# Nanobody variants against a Succinatimonas lipoprotein carrier protein

The target is the outer-membrane lipoprotein carrier protein of Succinatimonas.

Target sequence: MFKFIKCLAAAACLSYALSGTAFADDKADLKAKLNAFNEFSASFVQEVTDKSGQEVMSSNGIIALQKPAKFMLHTLNPDEQVLFCAGNDIYFYDPFVNQVSIFSRSELSASPFILLSDMSDNVWAHYDVRHENGVYIITPNRQGDIVNLRLSFKGSDIDTISLVMKDGNINTYKLSDGRRSADPQVFEYKIPEDAEVDDERR

Starting nanobody, numbered sequentially along the chain: EVQLVESGGGLVQPGGSLRLSCAASGFFSTFTTESWVRQAPGKGLEWIGRILYSGSTVYNPSLQSLVTISRDNSKNTLYLQMNSLRAEDTATYYCARLDIFYGPMEYWGQGTTVTVSS

Modelled complex:
């Protein structure tokens, strides 16, 4: 009789522990998907829509990521612009005006491109993650410029990256021609020596 | 929702000066740039210059002696000061706002018309 009572108590504790550990850990699942590649490159089409779903603007170009925490976003059309991370700095180069802006990584830690390339726990501790109907919804713990980031996958590849902005606009990147590789030279974009430098680092 | 409204356009004599304003409403991100662009009748768009949140400016070299861009953050307002105006400065003047980090999200005002005529 006493052995059955002890077994029931152990089973109850095990059931509670299993119920607690049976919670879907959507952050861990998403980080595992993103950790499946060290490098990634793709073509993108970007569309920004307003609250009513009307197109406000669109662009296209190339995206590349390399862990740890390297990225390049090269907008080709309508106007060329290059956003890239080199070391601990982030560069925005506008070839039309021959001007570069320089930011520290810490100032841009909320950027979706940093989040996708940096798997560290101290970065991801600032986000809650839910998975709903094939979409990962990534919500910052603090209010800021974005409401959430949304990721969807086609197989193991990133298919769509969406930012829901505080103003109600949605900025969406649809990816195509994805590869689990990146040309190393894309992360070493050469800015002309005569470029106007705007150093915004704090 | 972000809105940009230009004002201060009108008729001005050659050699005169004019200050245009661009009032922005909606949220303001840390990583935006703001630009002045113009379009003369029958011409394409010509950028004038851009200002970053910090107040640093870059100008079109052909215009930099004629223009000054400034910002009053307390009023969320961008300014374009134009001096020594010529007939060829007759154009519709637009302000534009670009968010760099959340992807290029570019917003345009409706424009304000400047006519330089004797």
């Amino acid at each position: 009789m006493f052995k059955f009572i002890k077994c029931l108590a152990a089973a109850a504790c095990l059931s509670y522990a299993l119920s607690g550990t049976a919670f879907a850990d959507d952050k861990a699942d998403l980080k595992a998907k993103l950790n499946a590649f060290n490098e990634f490159s793709a073509s993108f089409v970007q569309e920004v829509t307003d609250k009513s779903g009307q197109e406000v603007m669109s662009s296209n170009g190339i995206i590349a990521l390399q862990k740890p925490a390297k990225f390049m976003l090269h907008t080709l059309n309508p106007d060329e612009q290059v956003l890239f991370c080199a070391g601990n700095d982030i560069y925005f180069y506008d070839p039309f005006v021959n001007q570069v802006s320089i930011f520290s990584r810490s100032e841009l830690s909320a950027s979706p491109f940093i989040l996708l390339s940096d798997m560290s726990d101290n970065v991801w501790a600032h986000y809650d993650v839910r998975h709903e109907n094939g979409v990962y919804i990534i919500t910052p713990n603090r209010q800021g410029d974005i409401v959430n980031l949304r990721l969807s996958f086609k197989g193991s590849d990133i298919d769509t990256i969406s930012l829901v902005m505080k103003d109600g606009n949605i900025n969406t990147y649809k990816l195509s021609d994805g590869r689990r590789s990146a040309d190393p030279q894309v992360f070493e974009y050469k800015i002309p020596e005569d470029a106007e430098v705007d150093d915004e680092r704090r | 929702e972000v809105q940009l409204v230009e004002s201060g356009g009108g008729l001005v004599q050659p050699g005169g000066s004019l200050r245009l304003s661009c009032a922005a409403s909606g949220f303001f991100s840390t990583f935006t740039t703001e630009s002045w662009v113009r379009q003369a009748p029958g011409k394409g768009l010509e950028w004038i210059g851009r200002i970053l949140y910090s107040g640093s400016t870059v100008y079109n070299p052909s215009l930099q002696s004629l223009v000054t861009i400034s910002r009053d953050n307390s009023k969320n307002t961008l300014y374009l000061q134009m001096n020594s105006l010529r007939a060829e400065d007759t154009a519709t003047y637009y302000c534009a706002r670009l968010d760099i980090f959340y992807g290029p999200m570019e917003y345009w005002g409706q424009g304000t018309t400047v006519t330089v005529s004797s």

All structures and binding effects described here come from computation, not experiment.

## Trial 1: G103R

The substitution G103R, in the binder's CDR3, is predicted to be severely damaging. Glycine sits at the edge of contact with target Q46, N171 and Y173, whereas the arginine variant cannot be placed reliably. A long, charged side chain may not fit here, and the starting design remains the parent sequence.

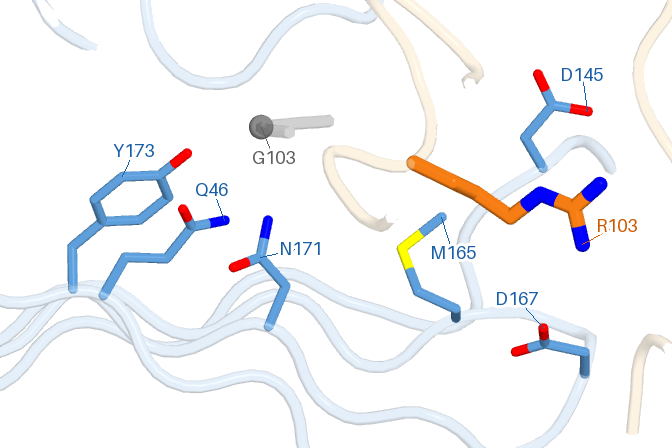
G103R laid onto the parent's pose, with the old residue gray, the new one orange and target residues, including Q46, N171 and Y173, blue. The close-ups each come from a single predicted structure, whose polar contacts are dashed; the text counts only contacts that most of the models share.

## Trial 2: G103Y

With G103Y, predicted binding is reduced. The ring packs against target V48, M57, M165 and N171, but the nanobody shifts, separating its F27 from target D145 and its F31 from target F103. Accommodating tyrosine seems to cost more than the new packing returns, so glycine stays.

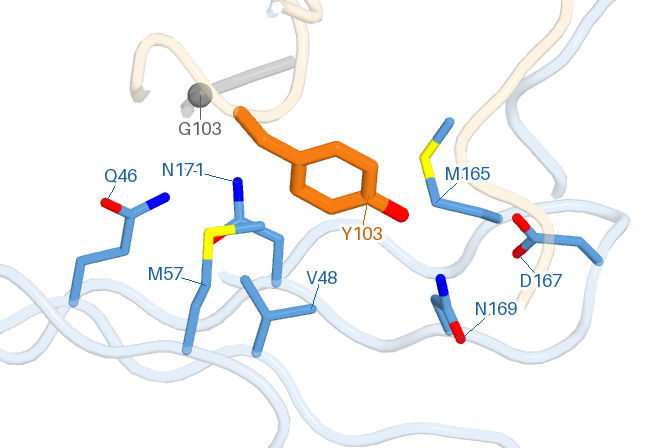
G103Y with target V48, M57, M165 and N171.

## Trial 3: Y102F and P104H

The CDR3 pair Y102F and P104H comes out far behind in the prediction and is dropped. In the parent sequence, Y102 hydrogen-bonds to target D145 and lies against I146, L163 and M165, while binder P104 makes a backbone hydrogen bond to target Q46. Phenylalanine lacks the hydroxyl and histidine relaxes proline's backbone constraint, but without a dependable pose neither can be singled out.

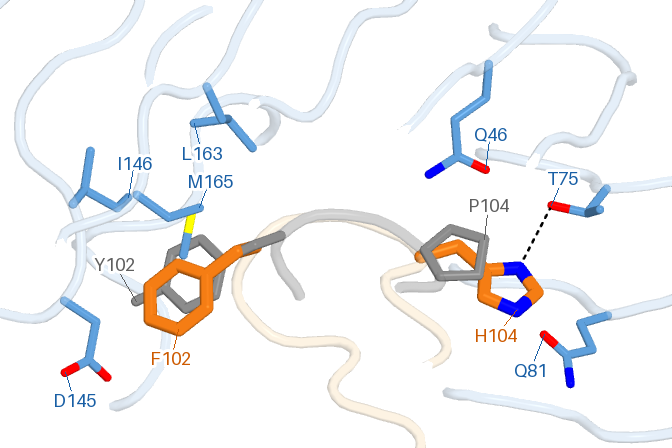
Y102F and P104H with target Q46, D145, I146 and M165.

## Trial 4: F28T, F101S, Y102L and E106G

Together, F28T, F101S, Y102L and E106G are predicted to be damaging. Binder F28 and E106 only graze the target, but F101 packs against target F103 and L108, and binder Y102 covers the patch around target M165. The variant's placement is uncertain, leaving the cause unresolved, and the parent sequence stands.

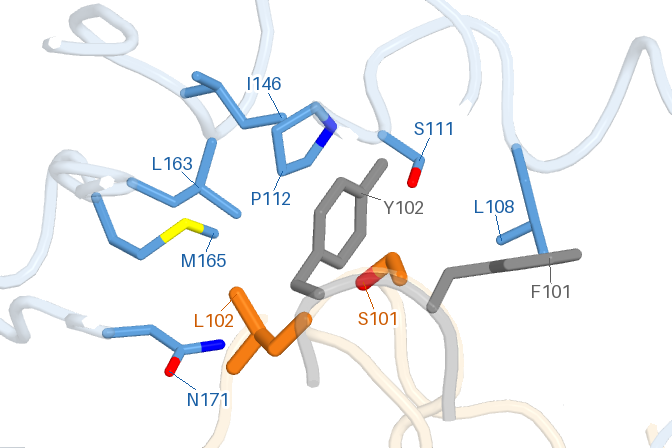
Y102L and F101S with target L108, I146, L163 and M165.

## Trial 5: F101A

F101A, in CDR3, is predicted to be advantageous and enters the parent sequence. Phenylalanine's packing against target F103 and L108 gives way to glancing contact with L108 and S111, and binder F27 leaves target D145 and D167. These losses do not explain the gain, although a smaller residue may let the loop settle with less strain.

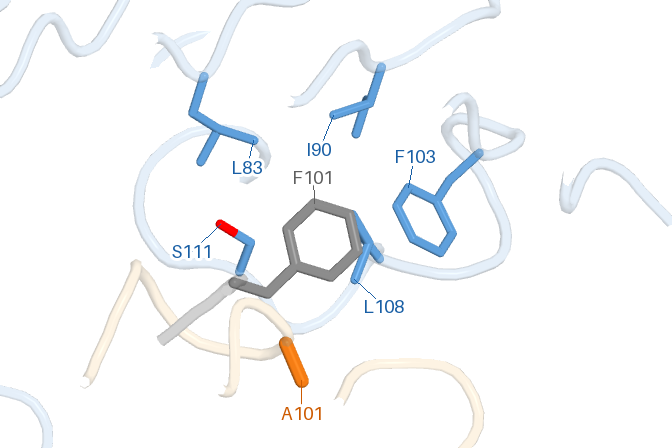
F101A with target F103, L108 and S111.

## Trial 6: V58G

The CDR2 substitution V58G comes out ahead in the prediction and is carried forward. Valine rests against target E196, whereas glycine has no lasting contact. As the pose shifts, binder F27 regains target D145 and D167, and binder T33 hydrogen-bonds to target E200. The losses include the salt bridge from binder R50 to target D94. The benefit plausibly comes from reseating the whole nanobody.

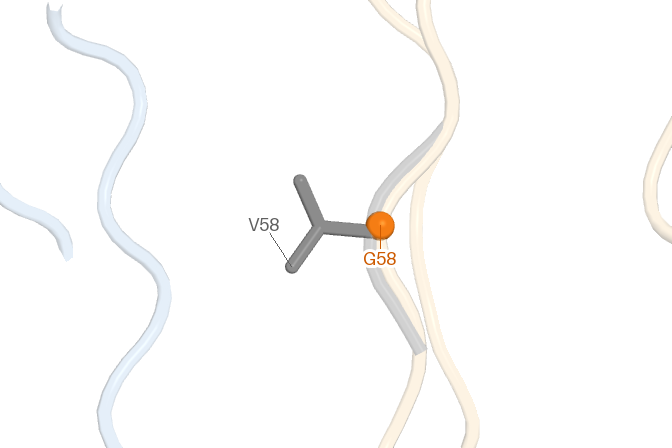
V58G with the old binder laid onto the new pose and no target residue near enough to draw.

## Trial 7: F31V, T33I, E34D and Y102S

Combining F31V, T33I and E34D in CDR1 with Y102S reduces predicted binding, so none is kept. CDR1 gains hydrogen bonds to target D145, but binder I33 cannot reproduce threonine's bond to target E200, and binder V31 loses the packing on target L108. Serine at 102 keeps target M165 and N171 but gives up I146 and L163. Lost hydrophobic burial may outweigh the new polar contacts.

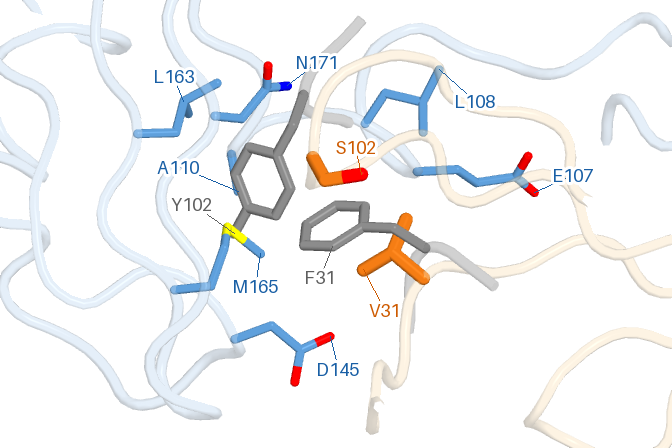
Y102S and F31V with target L108, D145, L163 and M165.

## Trial 8: S29F, R50Y, A101F and Y102F

The set S29F, R50Y, A101F and Y102F is predicted to be strongly damaging and is discarded. In a shifted pose, binder F101 and F102 pack extensively, both reaching target P112 and L163. However, R50Y removes a salt bridge to target D198, and S29F exchanges contact with target D145 for a ring with no steady partner. The added CDR3 packing apparently fails to compensate, and may itself displace the binder.

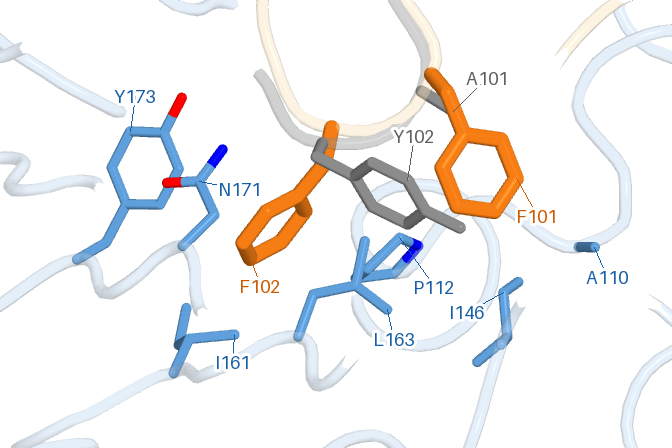
Y102F and A101F with target P112, I146, L163 and Y173.

## Trial 9: P104A

P104A comes out behind in the prediction, and proline is retained. Proline lies against the target's hydrophobic L73, L83 and F92. Alanine adds a backbone hydrogen bond to target Q81 but no longer reaches L73, while binder I100 and Y102 lose target F92 and I146, respectively. A methyl group is probably too small to fill this site.

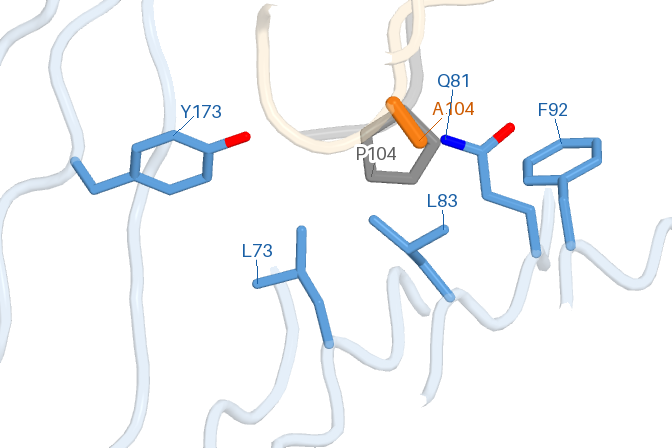
P104A with target L73, Q81, L83 and F92.

## Trial 10: G103Y

When G103Y is made in the parent sequence carrying F101A and V58G, predicted binding is greatly reduced. Glycine lies near target F113, N171 and Y173; tyrosine, despite its size, only brushes Q46 and N171. Binder F27 and N60 also lose target D145 and E196, respectively. Bulk here again appears to disturb contacts elsewhere.

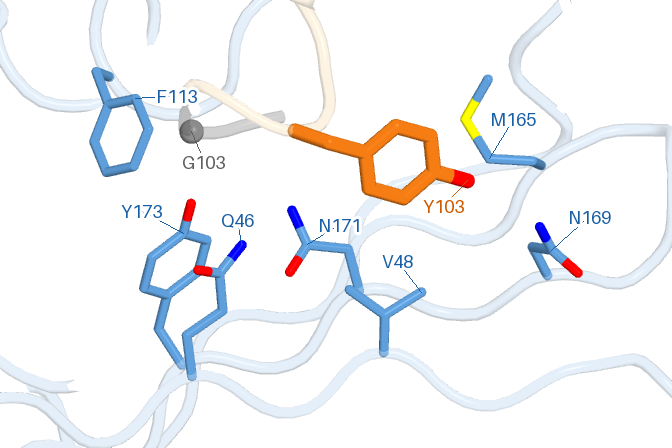
G103Y with target Q46, F113, N171 and Y173.

## Trial 11: S29R, R50I, Y102L and P104Y

A variant bearing S29R, R50I, Y102L and P104Y falls far behind in the prediction and is set aside. The nanobody adopts another pose, in which its residue 104 moves from target L73, L83 and F92 to D145 and M165. Binder L102 makes only marginal contact, and the salt bridge to target D198 disappears. Which substitution drives the rearrangement is unclear.

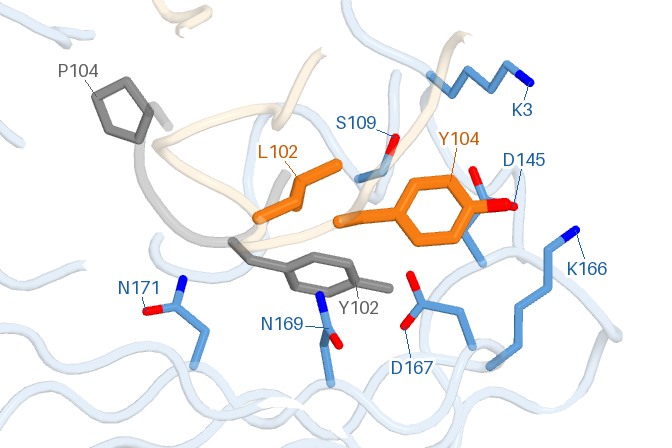
Y102L and P104Y with target S109, D145 and N171.

## Trial 12: L52F and Y102I

Pairing L52F with Y102I is predicted to be highly damaging, leaving the parent sequence as it is. Beforehand, binder L52 lies against target E200, and binder Y102 against target I146, L163 and M165. A larger CDR2 residue or a β-branched CDR3 residue could fit poorly, but no trustworthy pose is available to tell.

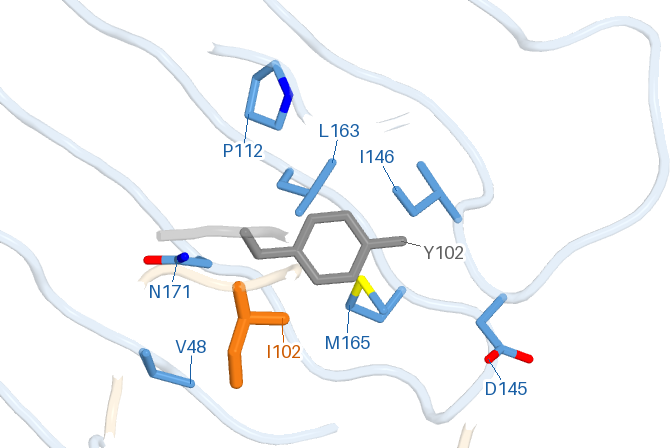
Y102I with target I146, L163, M165 and N171.

## Trial 13: T32A and P104L

With T32A and P104L, predicted binding is improved, and both join the parent sequence. Binder residue 32 has no stable target contact before or after. Leucine at 104 preserves the packing on target L73, L83 and F92 and adds backbone hydrogen bonds to Q46 and Y173. Being hydrophobic while freeing the backbone from proline's ring, it is the likelier contributor, though it is not tested alone.

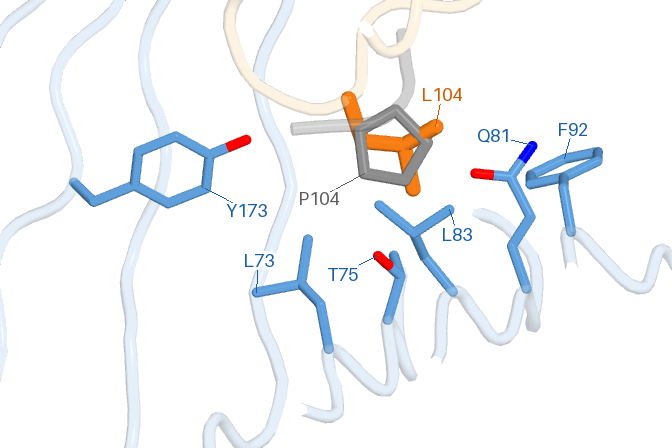
P104L with target L73, L83, F92 and Y173.

## Trial 14: F31K and G103H

F31K with G103H sharply reduces predicted binding, and neither is adopted. Binder residue 31 is peripheral both before and after. Histidine at 103 replaces glycine's light contacts with a backbone hydrogen bond to target Q46, but binder L104 loses its own bond to that residue. This fits crowding at 103, although lysine may contribute.

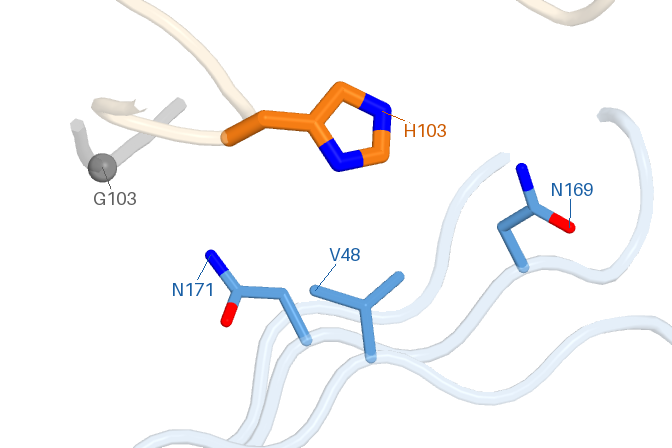
G103H with target V48, N169 and N171, the old binder laid onto the new pose.

## Trial 15: L98F, A101S, Y102L and E106R

The CDR3 combination L98F, A101S, Y102L and E106R is predicted to be advantageous and is retained. Binder E106 places a negative charge near target D94; arginine turns this into a salt bridge, while packing on target F92 and hydrogen-bonding to Q99. Binder F98 spans target F92 and F103, where leucine meets only F92.

Binder S101 stays small but loses a backbone hydrogen bond to target S111. Binder L102 gives up tyrosine's hydrogen bond to target D145 while keeping I146, M165 and N171. Charge complementarity and aromatic packing plausibly outweigh these losses, but no substitution is isolated.

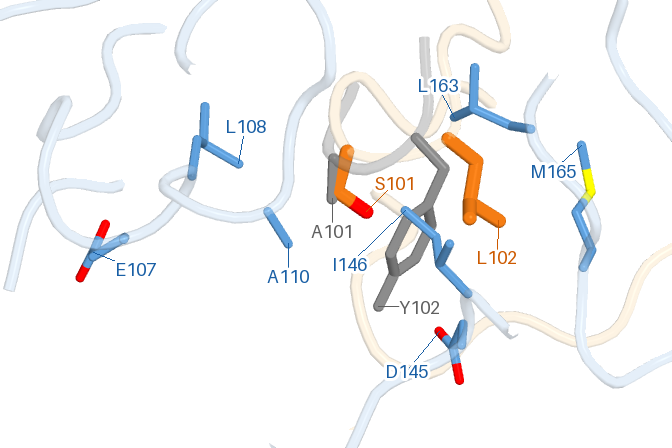
Y102L and A101S with target L108, D145, I146 and M165.

## The resulting design and the target's preferences

The best design carries T32A, V58G, L98F, F101S, Y102L, P104L and E106R, and comes out far ahead of the start in the prediction.

Final sequence: EVQLVESGGGLVQPGGSLRLSCAASGFFSTFATESWVRQAPGKGLEWIGRILYSGSTGYNPSLQSLVTISRDNSKNTLYLQMNSLRAEDTATYYCARFDISLGLMRYWGQGTTVTVSS

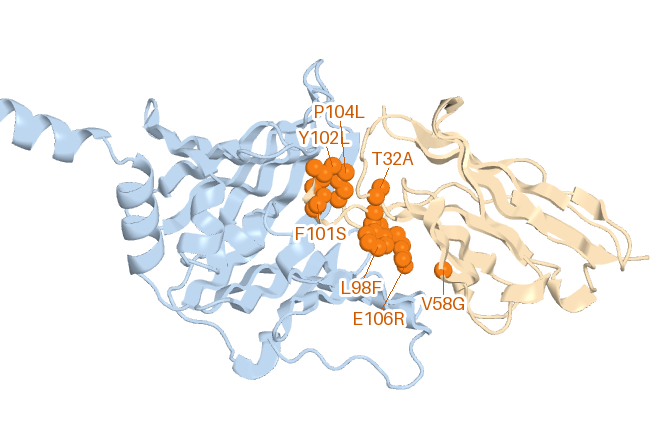
The final complex, with the target pale blue, the binder pale orange and side chains differing from the start as orange spheres.

The predictions favor an interface led by a largely hydrophobic CDR3. Binder F98 and I100 cover target F92 and F103, binder L102 and L104 meet target M165, and binder M105 now lies on target L73 and F92. At 104, leucine or proline fares better than alanine. At 102, tyrosine and leucine both appear workable, depending on the accompanying substitutions.

Around this core, the favored design complements the target's acidic residues: binder R106 and R50 pair with target D94 and D198, and binder T30 and T33 hydrogen-bond to target D145 and E200. Binder F27 and F31 add aromatic packing, while hydrophobic framework residues cover target F96 and V97.

The predictions also favor small residues at certain binder positions: glycine at 58, alanine or serine at 101 and, most consistently, glycine at 103. They argue against phenylalanine at 101 and bulky side chains at 103, even where these offer more contact with the target.